The surface covered by the nanobody in this study was a set of β-strands with adjoining loops, on a NIL domain from Sphingobacterium. Aliphatic and aromatic side chains made up much of it, and beside them lay basic residues and a short acidic loop. All structures and binding effects described here were predicted by computation, and none was measured at the bench.

Target sequence: MKARQVLIFKSSVKTKDKKNFLMQLLHAHLPQVQSATVDLDDEDSIFRVETEDCSVDLLTDFLRKHGIRIDFLARFIVA

Starting nanobody, numbered sequentially along the chain rather than by an antibody scheme: QVQLVESGGALVQPGGSLRLSCAASGFTFIDFGMRWYRQAPGKEREWVAGIYIETGITSYEDSVEGRFTISRDDARNTVYLQMNSLKPEDTAVYYCTKLVFDDRTLGDYAYWGQGTQVTVSS

This is the structural model for those sequences.
């Protein structure tokens, strides 16, 4: 059984349009992402991802190819 | 509960320097960052600087970048804000905050201190 984890990133997502684009990318291409949020009011546009098996590097490289920069900040394991 | 105590605020002349401290104590959840905010009279609270614990990544508001430096002393659970080349526009109450992850709700939230007054005036 794989542990569920929450990944926290700083993001380049500053607008509602880019947030919608990001969510569409995750929905279409990364079904292993169980939920995601971006806090547009946060100074670092904190991007939170809940997943069992998405790698930080895979997610970072994928989003960079689509014009979205994320920087890994923290990982939390959730039972 | 987590308690945050800011200190180091003072009256200084333009061009001067101060070092603010933010000491954290009490029971802590899993934390991942610390930030400084400031609020001038009659204005909204604005972000100044941040530091993330695991990666050491720092970030600064444009008007303070190059003048202010955020740093952390893990052994003392304390965050510092070194403020150089102070300007009258830096006059404000400075607050620190801790960003924590609450594994029971899978949310993150901030704890806030009471603030320390910095006044830059001739």
């Amino acid at each position: 059984m794989k542990a569920r984890q929450v990944l926290i990133f700083k993001s380049s997502v500053k607008t509602k349009d880019k947030k919608n684009f990001l969510m569409q990318l995750l929905h279409a291409h990364l079904p292993q992402v169980q939920s995601a949020t971006v806090d547009l009011d946060d100074e670092d546009s904190i991007f939170r991802v809940e997943t069992e098996d998405c790698s930080v590097d895979l997610l970072t490289d994928f989003l960079r190819k689509h014009g979205i920069r994320i920087d890994f900040l923290a990982r939390f394991i959730v039972a | 509960q987590v308690q945050l105590v800011e200190s180091g605020g003072a009256l200084v002349q333009p061009g001067g320097s101060l070092r603010l401290s933010c000491a954290a104590s009490g029971f802590t959840f899993i934390d991942f960052g610390m930030r400084w905010y400031r609020q001038a009279p009659g204005k909204e609270r604005e972000w100044v600087a941040g530091i993330y614990i695991e990666t050491g990544i720092t970030s600064y508001e444009d008007s303070v970048e190059g003048r202010f430096t955020i740093s952390r002393d893990d052994a003392r659970n304390t965050v510092y804000l070194q403020m150089n080349s102070l300007k009258p526009e830096d006059t404000a109450v400075y607050y620190c905050t801790k960003l924590v992850f609450d594994d029971r709700t899978l949310g993150d939230y901030a704890y806030w201190g009471q603030g320390t007054q910095v006044t830059v005036s001739s």

In the starting model, Ile30 and Phe32 of the binder's CDR1 and Phe101 of its CDR3 gathered around target Phe76, while CDR2 covered target Phe72 and Leu73. Binder Arg35 formed salt bridges with the target's acidic loop of Asp42, Glu43 and Asp44, and binder Asp108 paired with target Arg48. Each round altered the current lead, the best design up to that point, and was judged against it.

The first round changed binder Ile57 to Trp, at a CDR2 position that rested against target Leu73. Computed binding went down, and the starting design remained the lead. The variant could not be placed reliably on the target, so its contacts were uncertain, but an indole may have been too bulky for the space isoleucine had filled.

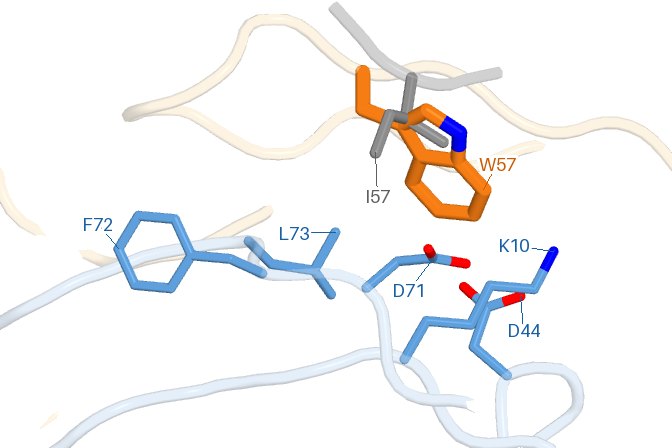
Ile57 to Trp near target Lys10, Asp44 and Leu73, with the old side chain in gray, the new one in orange and target residues in blue. Throughout, dashed lines are the polar contacts of just the one model drawn; the text goes by what most predictions agree on, which may be fewer bonds.

Round two changed Phe101 to Trp in CDR3, where the phenyl ring lay against target Val6, Phe76 and Val78. This lowered computed binding and was not kept. No dependable model of the complex emerged. Tryptophan is also aromatic, which suggests that the size or outline of the ring mattered.

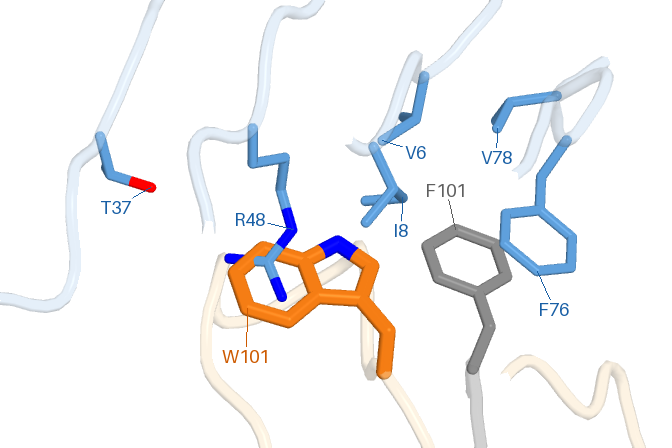
Phe101 to Trp among target Val6, Ile8, Phe76 and Val78.

In round three the replacement was Ile57 to Gly, removing the side chain that met target Leu73. Computed binding fell, and isoleucine stayed. The binding geometry became uncertain, plausibly because glycine both gave up a nonpolar contact and loosened the backbone.

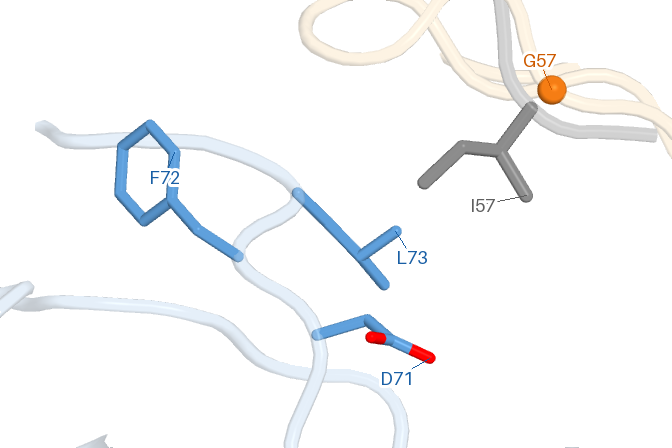
Ile57 to Gly beside target Asp71, Phe72 and Leu73.

The same contact with target Leu73 was varied in round four, with Ile57 to Tyr. Again computed binding went down relative to the starting design, and the nanobody had no well-defined placement. Taken with tryptophan and glycine, the result suggested a preference for an aliphatic side chain of moderate size.

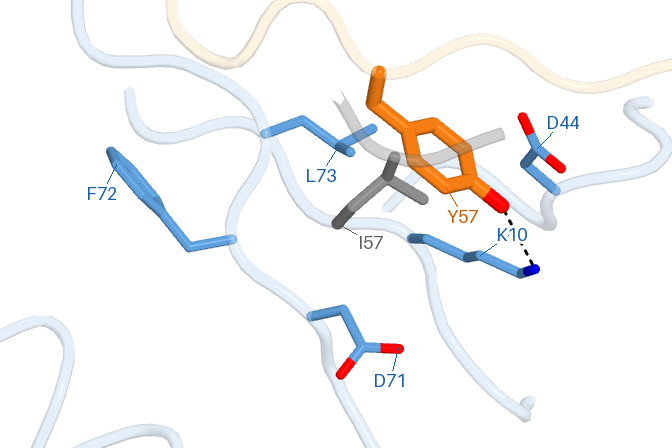
Ile57 to Tyr with target Lys10, Asp44 and Leu73 nearby.

Round five took Phe101 to Met, exchanging the ring on target Val6, Phe76 and Val78 for a flexible thioether. The result was a drop in computed binding, so the lead was unchanged. The model offered no trustworthy contacts. Hydrophobicity alone was apparently insufficient, perhaps because methionine lacks a broad flat face and loses more freedom on burial.

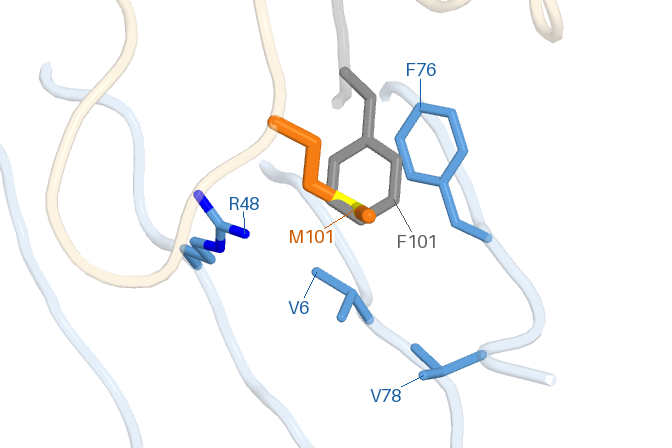
Phe101 to Met alongside target Val6, Arg48, Phe76 and Val78.

Round six changed Glu54 to Gln in CDR2, where the glutamate leaned on target Phe72. Computed binding went up sharply, and the variant became the current lead. Gln54 lay against target Ala74 and formed a hydrogen bond with the backbone of target Arg75. Elsewhere, binder Thr55 gained a hydrogen bond to the backbone of target Leu73, the backbone of binder Asp103 gained one to target Arg48, and binder Leu106 reached target Ile8.

Glutamine is nearly the same size as glutamate, but it costs less to remove from water and can donate hydrogen bonds as well as accept them. Both properties probably suited a strand offering nonpolar side chains and accessible backbone.

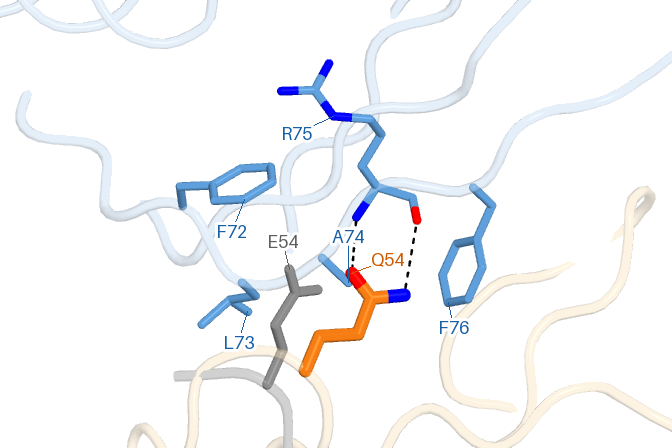
Glu54 to Gln along the target strand from Phe72 to Phe76.

Round seven introduced Leu106 to Asp in CDR3. In the new lead, this leucine touched target Ile8 and Ile46. Computed binding went down, and leucine was retained. Asp106 made a hydrogen bond to target Arg48 through its backbone, but binder Asp103 lost its own bond to that arginine, and binder Phe32 lost contact with target Leu73. Trading one backbone bond for another seemingly did not repay the loss of nonpolar packing.

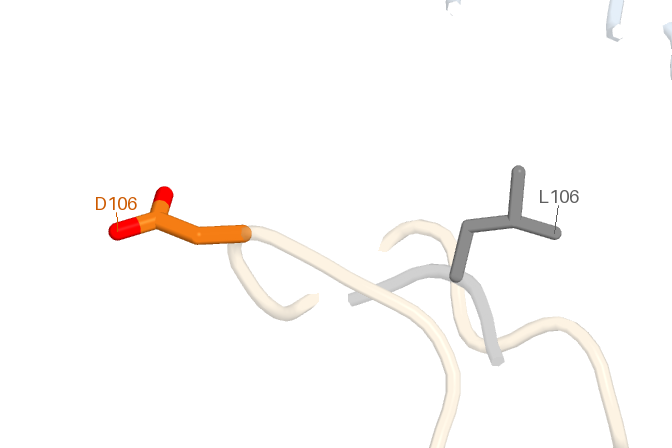
Leu106 to Asp, with no target residue close enough to be drawn.

Two replacements came together in round eight, Thr55 to Phe and Tyr109 to Arg. Thr55 sat against target Phe72 and Leu73 and bonded to the latter's backbone, whereas Tyr109 only grazed target Asp42. Computed binding fell steeply, and neither was carried forward. No reliable bound arrangement was found. Exchanging a small hydrogen-bonding side chain for a large ring was a plausible cause, although its effect could not be separated from that of the arginine.

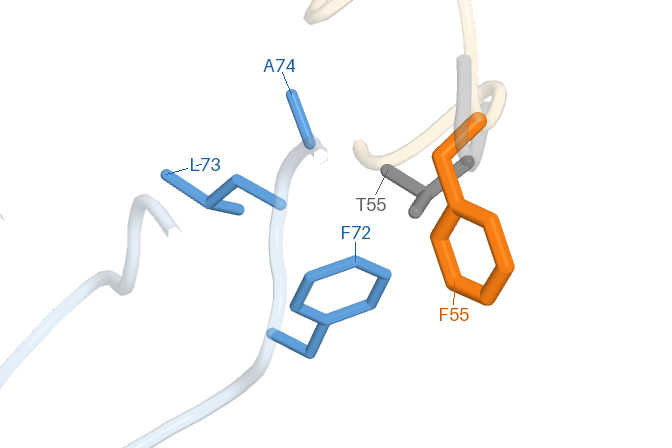
Thr55 to Phe beside target Phe72, Leu73 and Ala74.

Round nine combined Phe29 to Pro in CDR1 with Asp103 to Ser in CDR3. Phe29 had no persistent contact with the target, and Asp103 held target Arg48 through a backbone hydrogen bond. Computed binding rose, and both replacements entered the current lead. Pro29 likewise made no lasting contact, and Ser103 merely brushed target Val78. Binder Leu106, however, left target Ile8 and settled against Val6, Glu50 and Val78. The contacts of the two new residues did not explain the gain. A change in loop shape may have done so, but neither replacement could be credited alone.

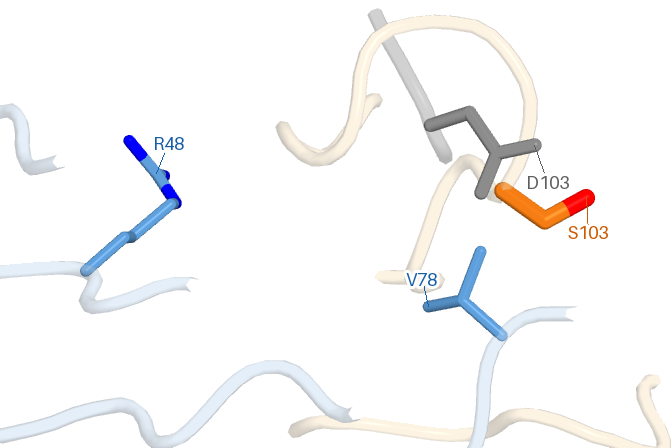
Asp103 to Ser near target Arg48 and Val78.

Round ten paired Thr55 to Val with Phe101 to Gln. The threonine contacted target Phe72 and Leu73, including the backbone hydrogen bond, and the phenylalanine covered target Val6, Phe76 and Val78. A large fall in computed binding followed, and the pair was dropped. The complex was too uncertain to inspect. Valine lacks threonine's hydroxyl, and glutamine brings a polar amide to a nonpolar patch, so either or both could have been responsible.

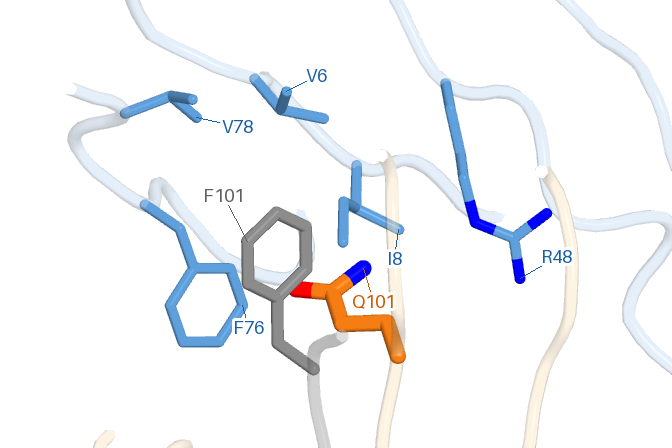
Phe101 to Gln among target Val6, Ile8, Phe76 and Val78.

In round eleven, Ile57 to Met altered the residue that still rested on target Leu73. Computed binding went down, leaving the lead as it was. Methionine kept that contact and extended to target Lys10 and Asp71. Touching these charged residues probably added little, and a flexible chain is more costly to hold in place than a branched one.

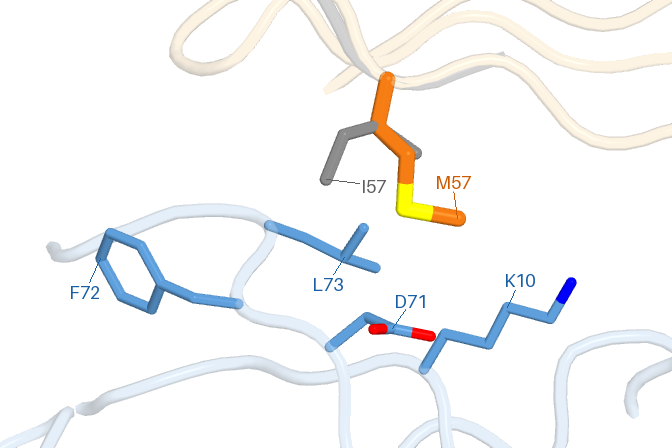
Ile57 to Met with target Lys10, Asp71, Phe72 and Leu73.

Round twelve changed Gln54 to Leu, replacing the side chain that lay on target Ala74 and bonded to the backbone of Arg75. Computed binding dropped markedly, and glutamine stayed. The variant had no convincing placement. Because leucine is also uncharged, the earlier benefit of glutamine seemed to involve its hydrogen-bonding amide, beyond the simple removal of a charge.

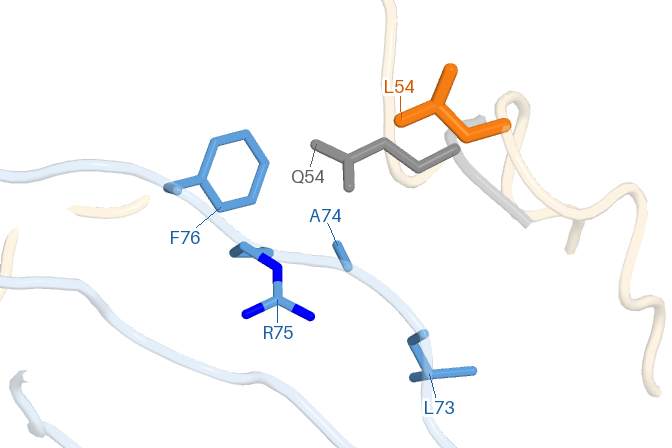
Gln54 to Leu next to target Leu73, Ala74, Arg75 and Phe76.

Leu106 to Asp returned in round thirteen, now in a lead whose leucine lay against target Val6, Glu50 and Val78. This time computed binding went down by a wide margin, and the replacement was again discarded. The aspartate made only glancing contact with target Arg48. The heavier penalty may mean that leucine contributed more in its new seat, where a carboxylate would also risk repulsion from target Glu50.

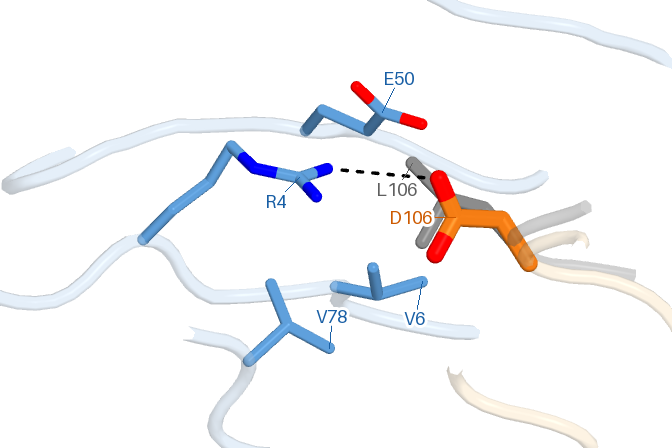
Leu106 to Asp near target Arg4, Val6, Glu50 and Val78.

Round fourteen changed Asp108 to His, at the CDR3 position that formed a salt bridge with target Arg48. Computed binding held about level, and the current lead kept its aspartate. Histidine rested against target Ile46 instead. The new packing may have offset the lost ion pair, or the ion pair may have been worth little, as is common for those exposed to water.

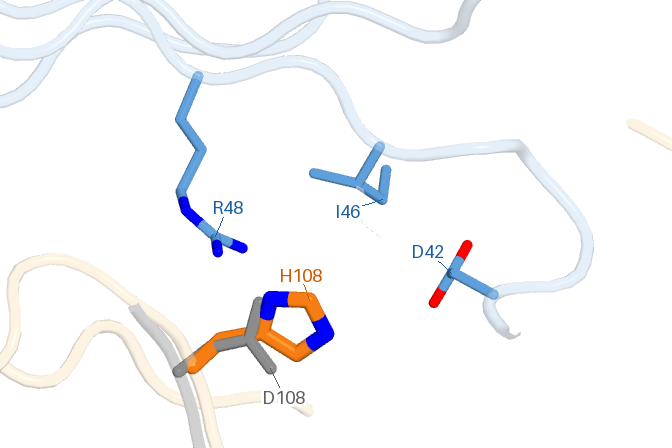
Asp108 to His beside target Asp42, Ile46 and Arg48.

Round fifteen made the replacement Asp31 to Asn in CDR1, at a residue that only skimmed target Phe76. Computed binding went down substantially, so aspartate was retained. The model gave no secure position for the variant, and the faint original contact did not account for so large an effect.

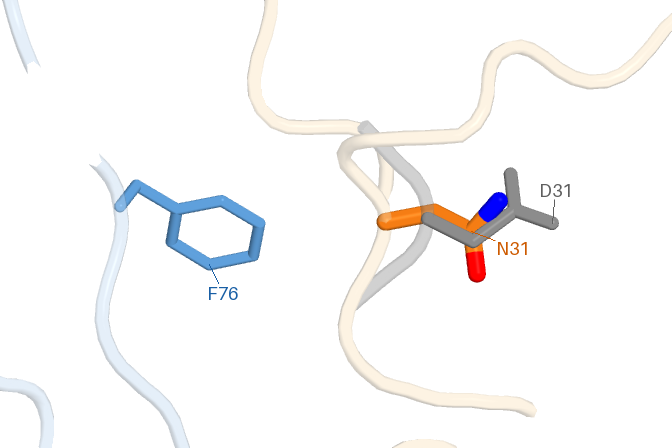
Asp31 to Asn near target Phe76.

Round sixteen changed Gly33 to Ala, at a CDR1 position without any consistent target contact. Computed binding went up, and this variant became the current lead. Alanine made no consistent contact either, but binder Tyr52 now also lay against target Ile46. The effect was probably indirect, with the added methyl group restricting the backbone or supporting neighboring side chains.

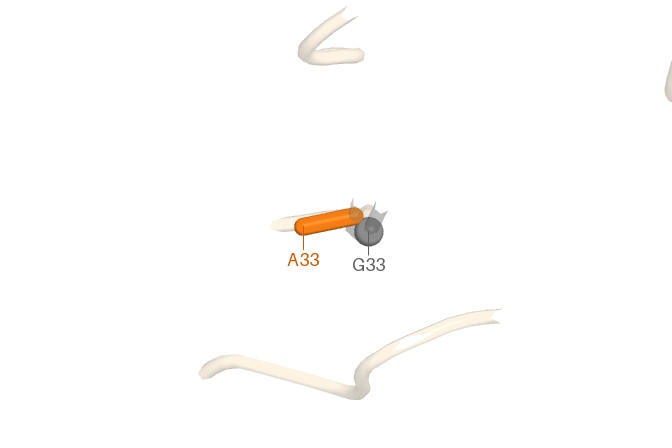
Gly33 to Ala, with no target residue near enough to be shown.

Round seventeen combined Arg35 to Ser with Tyr52 to Ala. Arg35 formed a salt bridge with target Asp42, while Tyr52 made a hydrogen bond to target Asp44 and touched Ile46 and Leu73. Computed binding fell far below that of the lead, and both original residues were kept. No credible complex was obtained. The pair removed two links to the acidic loop along with the tyrosine's packing, which likely explained the loss, though the share of each replacement was unknown.

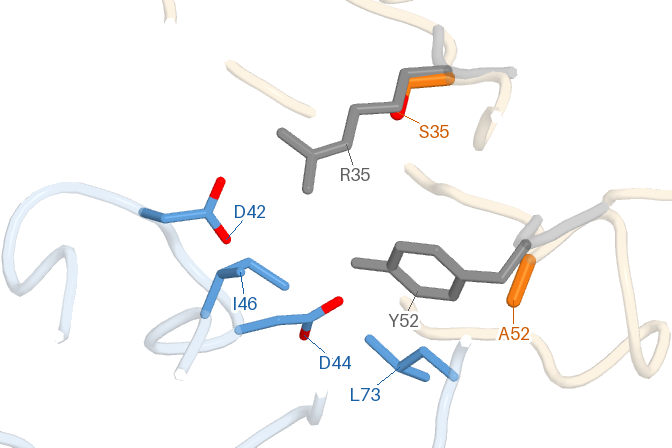
Arg35 to Ser and Tyr52 to Ala with target Asp42, Asp44, Ile46 and Leu73.

The best design of the series was the lead from round sixteen, carrying Phe29 to Pro, Gly33 to Ala, Glu54 to Gln and Asp103 to Ser. Its computed binding stood far above that of the start, and its interface was predicted with confidence.

Final sequence: QVQLVESGGALVQPGGSLRLSCAASGFTPIDFAMRWYRQAPGKEREWVAGIYIQTGITSYEDSVEGRFTISRDDARNTVYLQMNSLKPEDTAVYYCTKLVFDSRTLGDYAYWGQGTQVTVSS

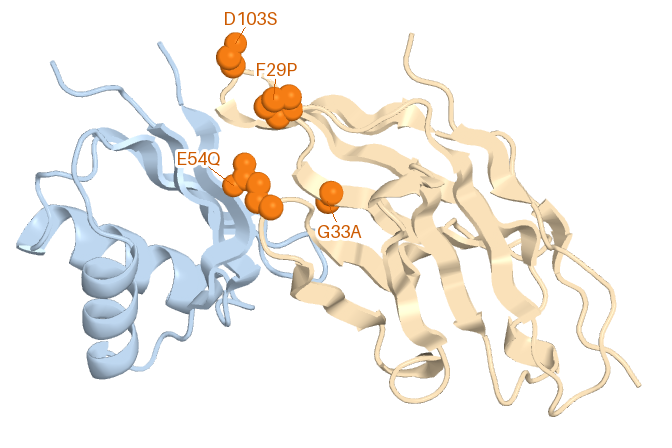
The whole final complex, with the target in pale blue, the binder in pale orange and the side chains that differ from the start as orange spheres.

Against this target, the predictions favored closely fitted nonpolar side chains over the strands. Binder Phe32 covered target Ile8, Leu73, Ala74 and Phe76, although it was never varied. Phenylalanine at binder position 101 outranked both tryptophan and methionine on target Val6, Phe76 and Val78, and leucine was preferred to aspartate at nearby position 106. On target Leu73, the compact, branched binder Ile57 outranked aromatic rings, methionine and glycine.

Where the target offered backbone, the predictions favored neutral hydrogen-bonding partners, most clearly binder Gln54, with Thr55 beside it. The acidic loop was met by binder Arg35 and Tyr52, with binder Trp47 against target Glu43 and binder Ser59 bonding to target Lys10 and Asp44. The case for keeping Arg35, Tyr52 and Thr55 rested on their contacts and on paired replacements only. Away from the main contacts, the models preferred binder Ala33, and Pro29 together with Ser103, while position 108 accepted aspartate or histidine.

The changes to avoid, by these predictions, were added bulk or flexibility at binder positions 57 and 101, a negative charge at 54 or 106, and a purely nonpolar side chain such as leucine at 54. Asparagine at 31 belonged with them, showing that even a conservative replacement at a marginal contact could carry a large computed cost.